# Editing a minibinder against a MarR family regulator

The starting design is a 68-residue minibinder that lays two helices against its target, a bacterial MarR family transcriptional regulator.

Target sequence: MTRFYDEAIAASGLSIGQFSLLRALSRNGPTPLSQFAEQMVMERTSLYRMLAPLEARGLIAVTAGAGRARIAALTEQGRAVMEETRAAWEATQARFVQTLGEEKWRTLHALLAEATHVAEEIAA

Starting binder sequence: SIRERIEELKGYRDAVAFLIMRYDLPEWKSKSKKLKKEYSERLDKLDATHTKLMRMIRDLERIEKALN

Backbone model:
């Protein structure tokens, strides 16, 4: 299910995990690294390893905050890559819907929404 | 079993992730102010649920590792 979205994201040179980090910064803005690790449910060292290539590509900036805190934020280039990746996955989704057919798509979407409601109850 | 529970939770997490990708549209495609707000609110709920599921999976994986 998510595999073909992985292919769309890979065209941007990103893993799905890297995309998830950029997406979180896009929605939440600049975030201290310790808080970011908690938000992403990641060990700090794992987060730092995943962020390093993103910083090297100029997609994020890590700057000094108060004390010894460091802040991750999207750069302009990071925002542009995000929008390109979103466009690719939307195109991929459109092809999937067209191939599956509108009725089957609506059924699949409704079942996933129901599964999500169950997940919300489990997580409550 | 703990392993079966972990796999069940991963299934729910993946369903939530699929809907996140459905609602996280490019800014230029969402022309309606109402639609943008609706999608953002839906995404906030989906993200919160996804995070809670991730925490549950992490906690169960830690328990499983401690028993092994």
């Amino acid at each position: 299910m998510t595999r073909f979205y992985d292919e769309a994201i890979a065209a941007s040179g990103l893993s799905i995990g890297q995309f998830s980090l950029l997406r979180a910064l896009s929605r939440n803005g600049p975030t201290p690294l310790s808080q970011f690790a908690e938000q992403m449910v990641m060990e700090r060292t794992s987060l730092y390893r995943m962020l390093a290539p993103l910083e090297a590509r100029g997609l994020i900036a890590v700057t000094a905050g108060a004390g010894r805190a460091r802040i991750a934020a999207l750069t302009e280039q990071g925002r542009a890559v995000m929008e390109e990746t979103r466009a690719a996955w939307e195109a991929t989704q459109a092809r999937f819907v067209q191939t599956l057919g509108e009725e089957k798509w609506r059924t699949l979407h409704a079942l996933l929404a129901e599964a999500t409601h169950v997940a919300e109850e489990i997580a409550a | 079993s703990i392993r079966e529970r972990i796999e069940e939770l991963k299934g729910y997490r993946d369903a939530v992730a699929f809907l996140i990708m459905r609602y996280d549209l490019p800014e230029w495609k969402s022309k309606s102010k109402k639609l943008k707000k609706e999608y953002s609110e839906r995404l906030d709920k989906l993200d919160a649920t996804h995070t809670k599921l991730m925490r549950m999976i992490r906690d169960l994986e830690r328990i499983e590792k401690a028993l092994n």

The binder's first helix runs from the target's C-terminal helix across to Trp89 and Glu90. Its second helix meets the target's Arg23, Arg27, Val41 and C-terminal end. All structures and binding changes here are computed, and none has been checked by measurement. Every edit is to the binder, and each mutant is compared with the running best, initially the starting design.

## Phe18His

Q: In the first helix, the binder's Phe18 rests against the target's Met1, Tyr5, Trp105 and Leu112. What happens with a more polar ring?

A: The edit is predicted to be neutral and is not kept. His18 trades part of that greasy patch for the target's Thr2 and Ile16 and a hydrogen bond to Asp6, which may compensate.

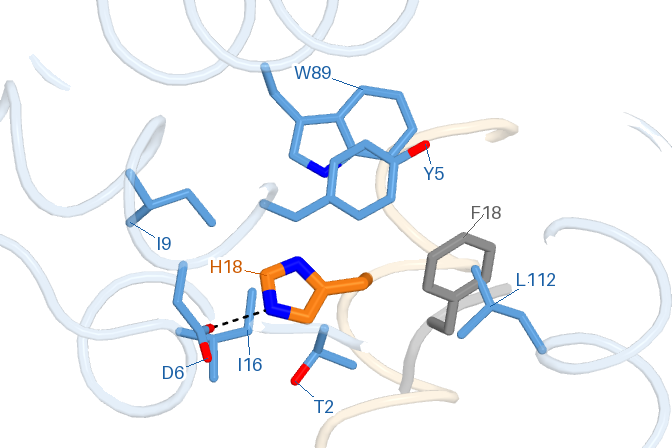
Phe18His near the target's Tyr5, Asp6 and Ile16, with the old side chain gray, the new one orange and target residues blue. Each close-up shows one of several predicted models, with close polar atoms joined by dashes; the description keeps to bonds found in a majority of the models.

## Leu19Gln, Arg22Glu and Glu27Arg

Q: The binder's Leu19 touches the target's Leu112, Ala113 and Thr116. Its Arg22 hydrogen-bonds to the target's His109, and its Glu27 has a backbone bond to the target's Glu83. How does changing all three work out?

A: The modelled interaction gets stronger, and this becomes the running best. Gln19 keeps the target's Ala113 and Thr116, Glu22 hydrogen-bonds to its Gln93 and His109, and the new arginine forms a salt bridge with its Glu90. Better polar pairing may explain the gain, though no single edit can be credited.

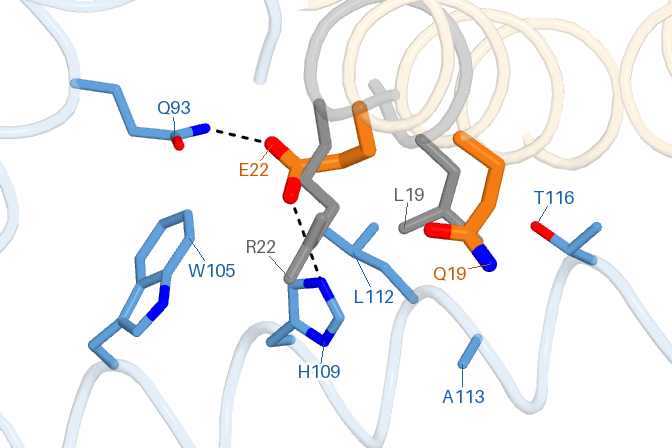
Leu19Gln and Arg22Glu with the target's Gln93, His109, Ala113 and Thr116.

## Leu43Val

Q: In the second helix, the binder's Leu43 leans on the target's Arg27. Does a shorter side chain matter?

A: No real change is predicted, so leucine stays. Valine touches the same arginine, suggesting that the extra length adds little.

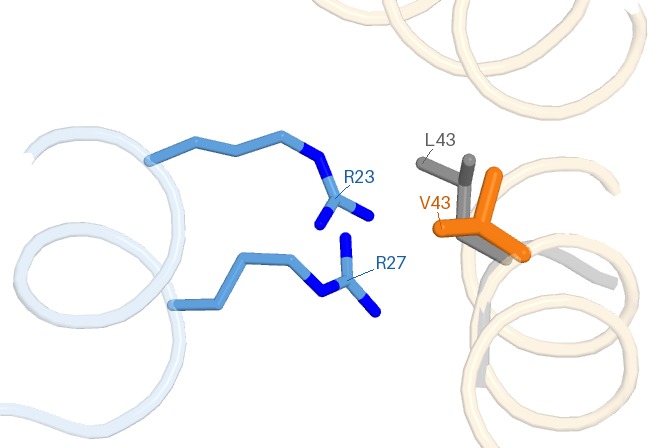
Leu43Val beside the target's Arg23 and Arg27.

## Arg42Lys

Q: The binder's Arg42 forms a salt bridge with the target's Glu120. How does lysine compare?

A: The modelled interaction holds level, and the edit is set aside. Lys42 finds no lasting partner, so this bridge seems to contribute little.

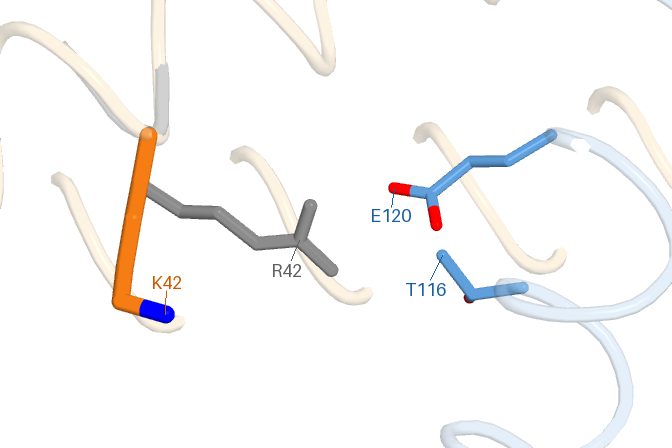
Arg42Lys near the target's Thr116 and Glu120.

## Lys45Leu and Asp47Asn

Q: The binder's Lys45 grazes the target's Glu120, while its Asp47 pairs with the target's Arg23 and Arg27. What follows when both lose their charge?

A: The result is a large predicted loss, and both are dropped. Leu45 sits against the target's Glu120, and Asn47 keeps only a hydrogen bond to its Arg23. Removing an acid from between arginines is a plausible cause, but the leucine may share the blame.

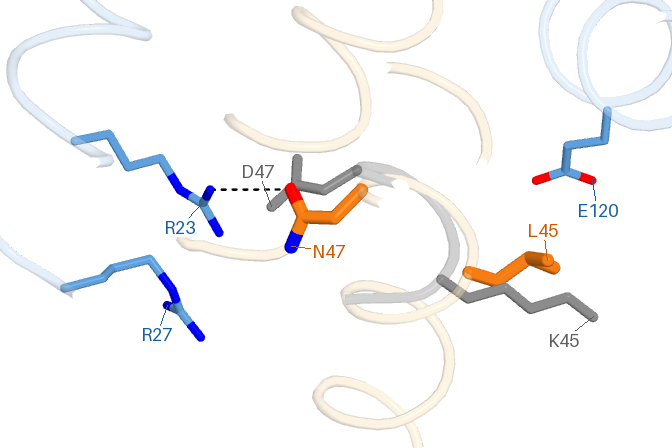
Asp47Asn and Lys45Leu with the target's Arg23, Arg27 and Glu120.

## Glu22Gln and Arg55Asp

Q: The binder's Glu22 hydrogen-bonds to the target's Gln93 and His109, and its Arg55 lies against the target's Val41. What do an amide and an acid do here?

A: Together they are predicted to be neutral, and neither is kept. Gln22 still bonds to the target's Gln93 and touches His109, while Asp55 still meets Val41. Position 22 may need hydrogen bonding more than charge.

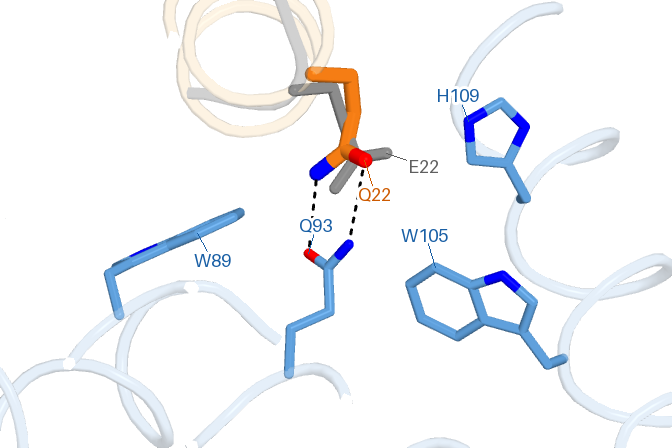
Glu22Gln among the target's Trp89, Gln93, Trp105 and His109.

## Asp24Glu

Q: The binder's Asp24, in the first helix, forms salt bridges with the target's Arg23 and Arg86. What does a longer acid do?

A: Predicted binding is much the same, so aspartate stays. Glu24 holds the target's Arg23 and lets go of Arg86, which suggests some slack in this pairing.

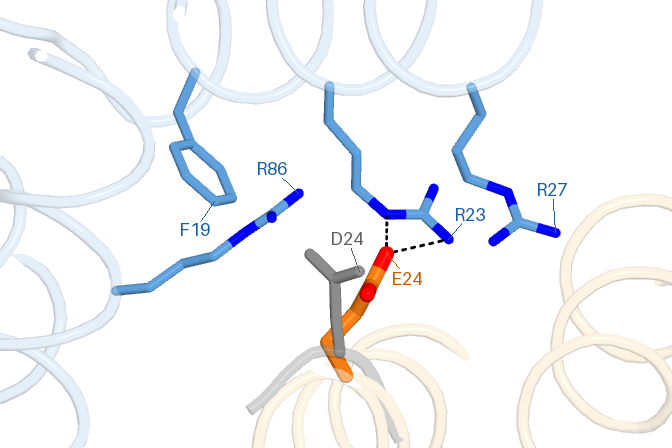
Asp24Glu near the target's Arg23 and Arg86.

## Gln19Asp, Arg27Ile and Leu43Met

Q: The binder's Gln19 touches the target's Ala113 and Thr116, its Arg27 pairs with the target's Glu90, and its Leu43 contacts the target's Arg27. How does this triple mutant fare?

A: It is expected to be a much weaker binder and is discarded. Asp19 retains only the target's Thr116, Ile27 has no stable contact, and Met43 stays on the target's Arg27. A charge beside a largely nonpolar patch could be costly, but the edits cannot be separated.

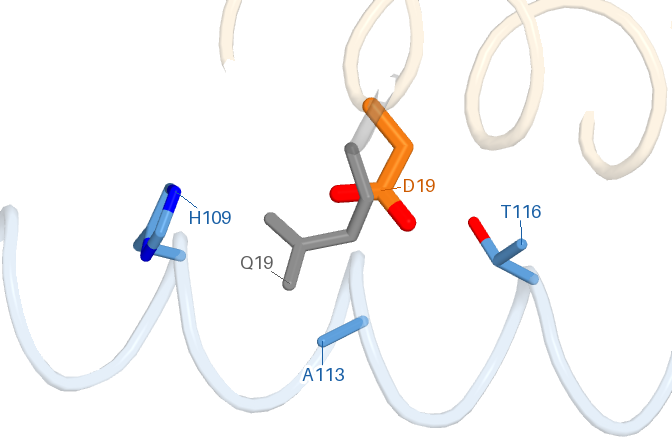
Gln19Asp beside the target's His109, Ala113 and Thr116.

## Tyr12Lys and Glu22Arg

Q: The binder's Tyr12 covers the target's Ala115, Val118, Ala119 and Ile122, and its Glu22 bonds to the target's Gln93 and His109. What comes of making both basic?

A: The modelled interaction gets weaker, and the pair is dropped. Lys12 reaches only the target's Ile122, and Arg22 touches its His109 without the hydrogen bonds. Lost aromatic packing, lost polar pairing or both could be responsible.

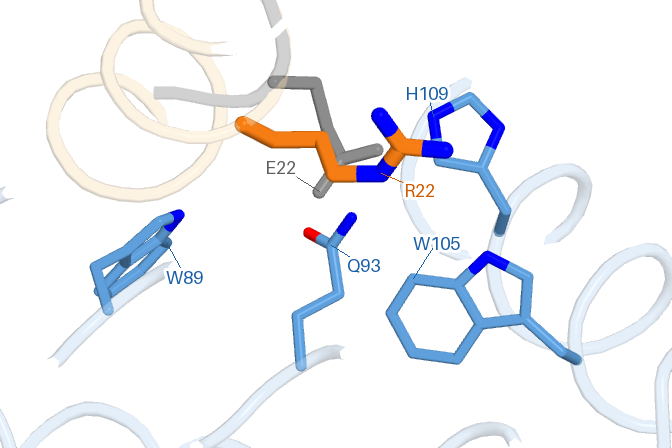
Glu22Arg near the target's Gln93, Trp105 and His109.

## Ala15Lys and Leu53Phe

Q: The binder's Ala15 sits on the target's Ala115, with a backbone bond to Thr116. Its Leu53 only brushes the target's Ala119 and Ile122. What does more bulk do?

A: It brings a predicted loss and is not adopted. The binder shifts, with Phe53 on the target's Ala119 and Lys15 just grazing its Thr2. The binder's Tyr12 loses part of its patch, so crowding along the target's C-terminal helix is a reasonable guess.

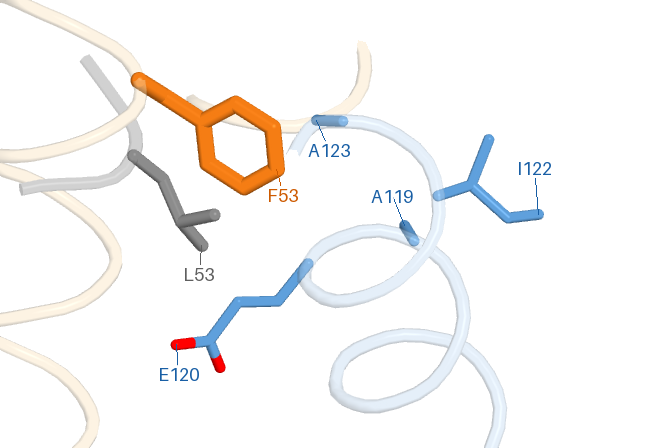
Leu53Phe by the target's Ala119, Ile122 and Ala123.

## Leu25Tyr, Leu53Val and Arg55Val

Q: The binder's Leu25 lies on the target's Trp89 and Glu90, Leu53 skims the target's Ala119 and Ile122, and Arg55 meets the target's Val41. What do a ring and two valines change?

A: The set is predicted to be neutral and is left behind. Tyr25 moves onto the target's Arg86, Ala87 and Glu90, while Val53 skims Ala119 and Val55 keeps Val41. These sites appear tolerant, unless opposing effects cancel.

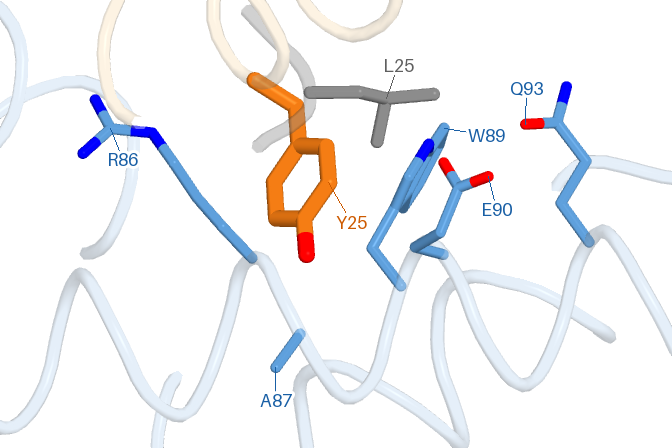
Leu25Tyr with the target's Arg86, Ala87, Trp89 and Glu90.

## Asp24Asn

Q: The binder's Asp24 pairs with the target's Arg23 and Arg86. What if it becomes an amide?

A: The modelled interaction is about unchanged, and aspartate remains. Asn24 hydrogen-bonds to both arginines. Taken with the glutamate result, this suggests that a polar partner is enough here.

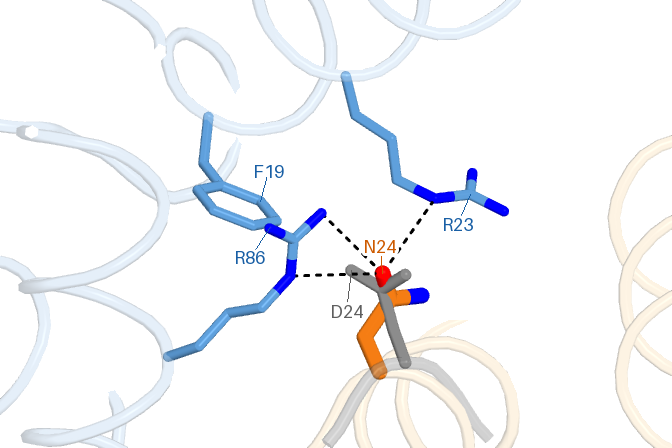
Asp24Asn near the target's Phe19, Arg23 and Arg86.

## Arg27Glu and Ser40Asp

Q: The binder's Arg27 pairs with the target's Glu90, and its Ser40 makes a backbone hydrogen bond with the target's Arg27. What happens when both turn acidic?

A: The combination is predicted to be deleterious and is not kept. Neither acid finds a lasting contact. The binder's Glu27 may be repelled by the target's Glu90, although this mutant does not isolate that effect.

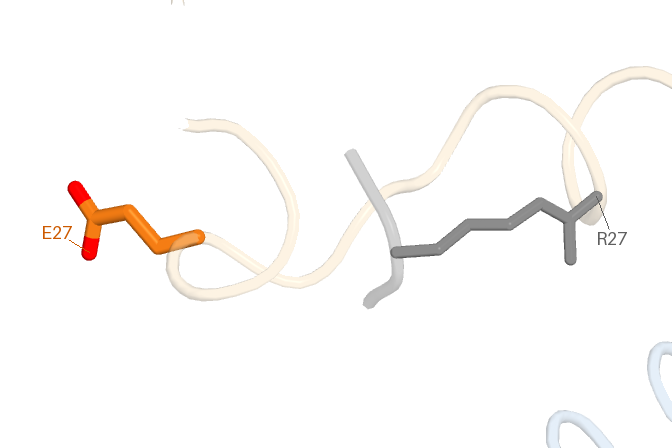
Arg27Glu, with the old binder laid onto the new pose and no target residue close enough to draw.

## Glu22Pro

Q: From within the first helix, the binder's Glu22 bonds to the target's Gln93 and His109. How does proline do in its place?

A: The modelled interaction gets far weaker, so glutamate stays. Pro22 has no stable target contact. Proline cannot make those side-chain bonds and lacks the backbone NH a helix uses, so it probably disturbs neighbouring residues too.

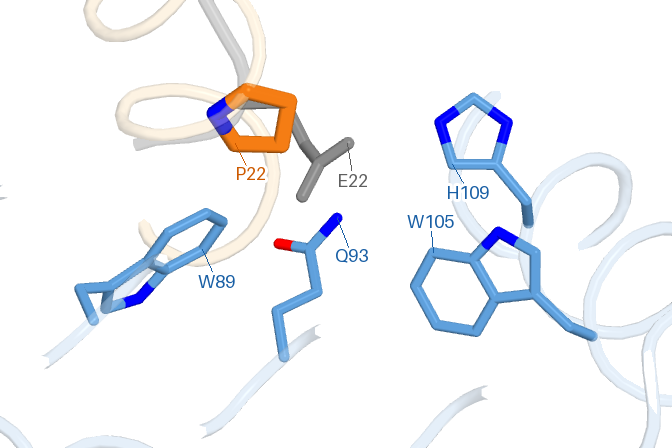
Glu22Pro near the target's Gln93 and His109.

## Ile20Phe and Leu25Gly

Q: The binder's Ile20 touches the target's Arg23, and its Leu25 rests on the target's Trp89 and Glu90. What if one grows while the other loses its side chain?

A: This mutant is expected to be a weaker binder and is dropped. Phe20 contacts the target's Arg23 and Arg27, while Gly25 scarcely reaches its Arg86 and Glu90. Glycine gives up packing and tends to loosen helices, a likely but unproven cause.

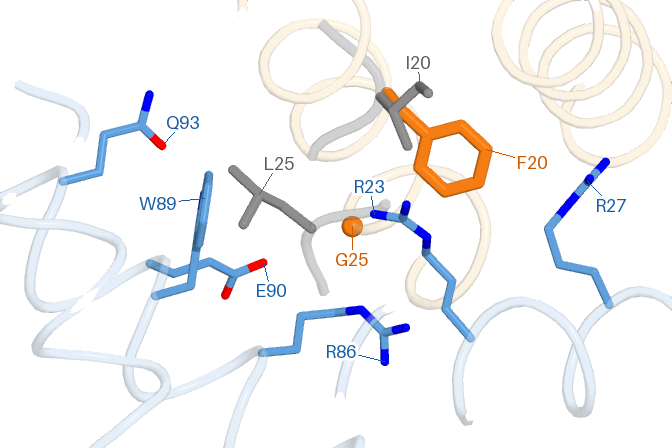
Leu25Gly and Ile20Phe with the target's Arg23, Arg27, Trp89 and Glu90.

## Lys29Arg

Q: At the end of the first helix, the binder's Lys29 forms a salt bridge with the target's Glu83. How does arginine compare?

A: Neither gain nor loss is predicted, and lysine is retained. Arg29 keeps the bridge but lies near the target's positively charged Arg86, which may offset any benefit.

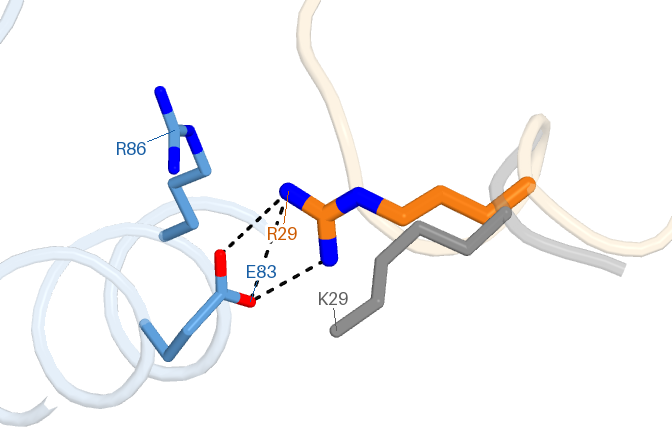
Lys29Arg with the target's Glu83 and Arg86.

## Ser40Asp

Q: In the second helix, the binder's Ser40 has a backbone bond with the target's Arg27. What does aspartate do on its own?

A: It gives a predicted gain and joins the running best. Asp40 forms a salt bridge with that arginine, adding to the binder's nearby Asp44 and Asp47, so charge matching is the likely reason. The earlier predicted loss with this edit therefore points to its partner, Arg27Glu.

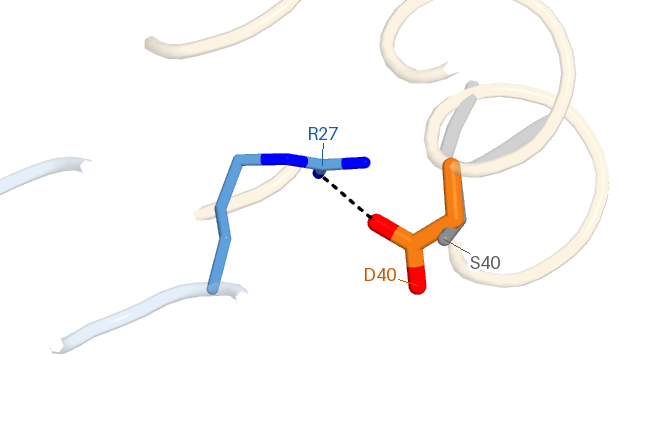
Ser40Asp beside the target's Arg27.

## Asp40Tyr

Q: The binder's Asp40 now pairs with the target's Arg27. What happens with an aromatic ring there?

A: The edit is predicted to be deleterious, so aspartate stays. Tyr40 makes only glancing contact with the arginine, supporting the idea that charge serves better than bulk here.

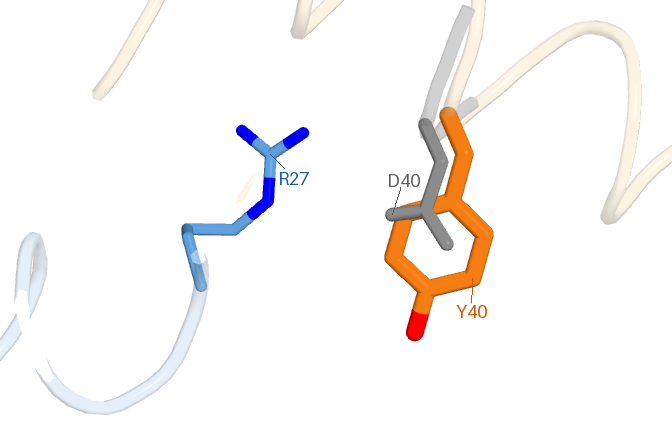
Asp40Tyr beside the target's Arg27.

## Leu25Val and Ser32Asp

Q: The binder's Leu25 now contacts the target's Arg86, Trp89 and Glu90, while its Ser32, in the connecting loop, has no regular target contact. What do valine and aspartate bring?

A: The modelled interaction gets stronger, and both edits enter the running best. Val25 keeps the same neighbours and Asp32 still has no partner, so the contacts do not explain the gain.

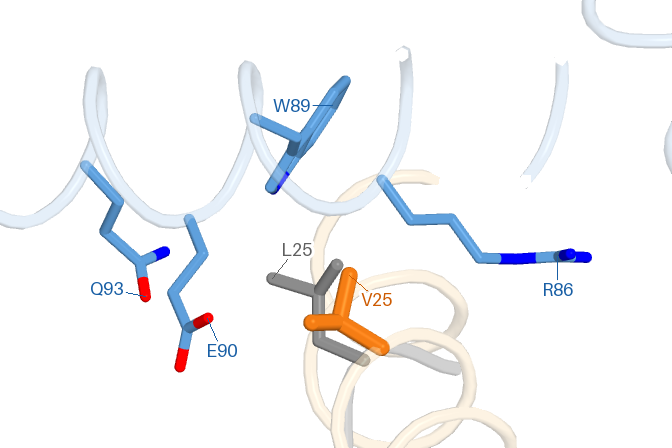
Leu25Val with the target's Arg86, Trp89 and Glu90.

## The resulting design

The overall best carries Leu19Gln, Arg22Glu, Leu25Val, Glu27Arg, Ser32Asp and Ser40Asp. It is expected to be a much stronger binder than the starting design, and its interface is modelled with confidence.

Final binder sequence: SIRERIEELKGYRDAVAFQIMEYDVPRWKSKDKKLKKEYDERLDKLDATHTKLMRMIRDLERIEKALN

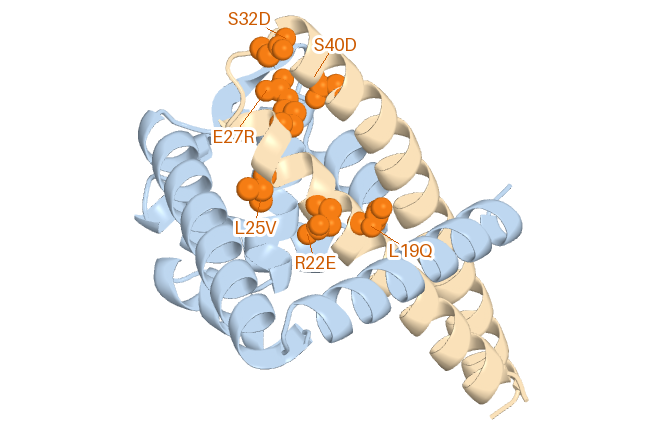
The whole final complex, with the target pale blue, the binder pale orange and side chains that differ from the start as orange spheres.

## What this target wants

The predictions favor acids facing the target's Arg23 and Arg27. The evidence is clearest at binder position 40 and suggestive at 47, while position 24 accepts an acid or an amide. They also favor glutamate or glutamine at binder position 22, facing the target's Gln93 and His109.

Mostly on evidence from combined edits, they favor an aromatic residue at binder position 12 and a small one at 15 against the target's C-terminal helix, with glutamine at 19 and valine at 25 near the target's Trp89. Binder positions 18, 29, 42, 43 and 55 tolerate the substitutions tried.

The predictions argue against proline at binder position 22 and tyrosine at 40, and less directly against an acid at 19 or 27, glycine at 25 and added bulk at 15 and 53 together. Arginine at binder position 27 is carried forward, but its bridge to the target's Glu90 is absent from the final model, so that pairing does not appear essential.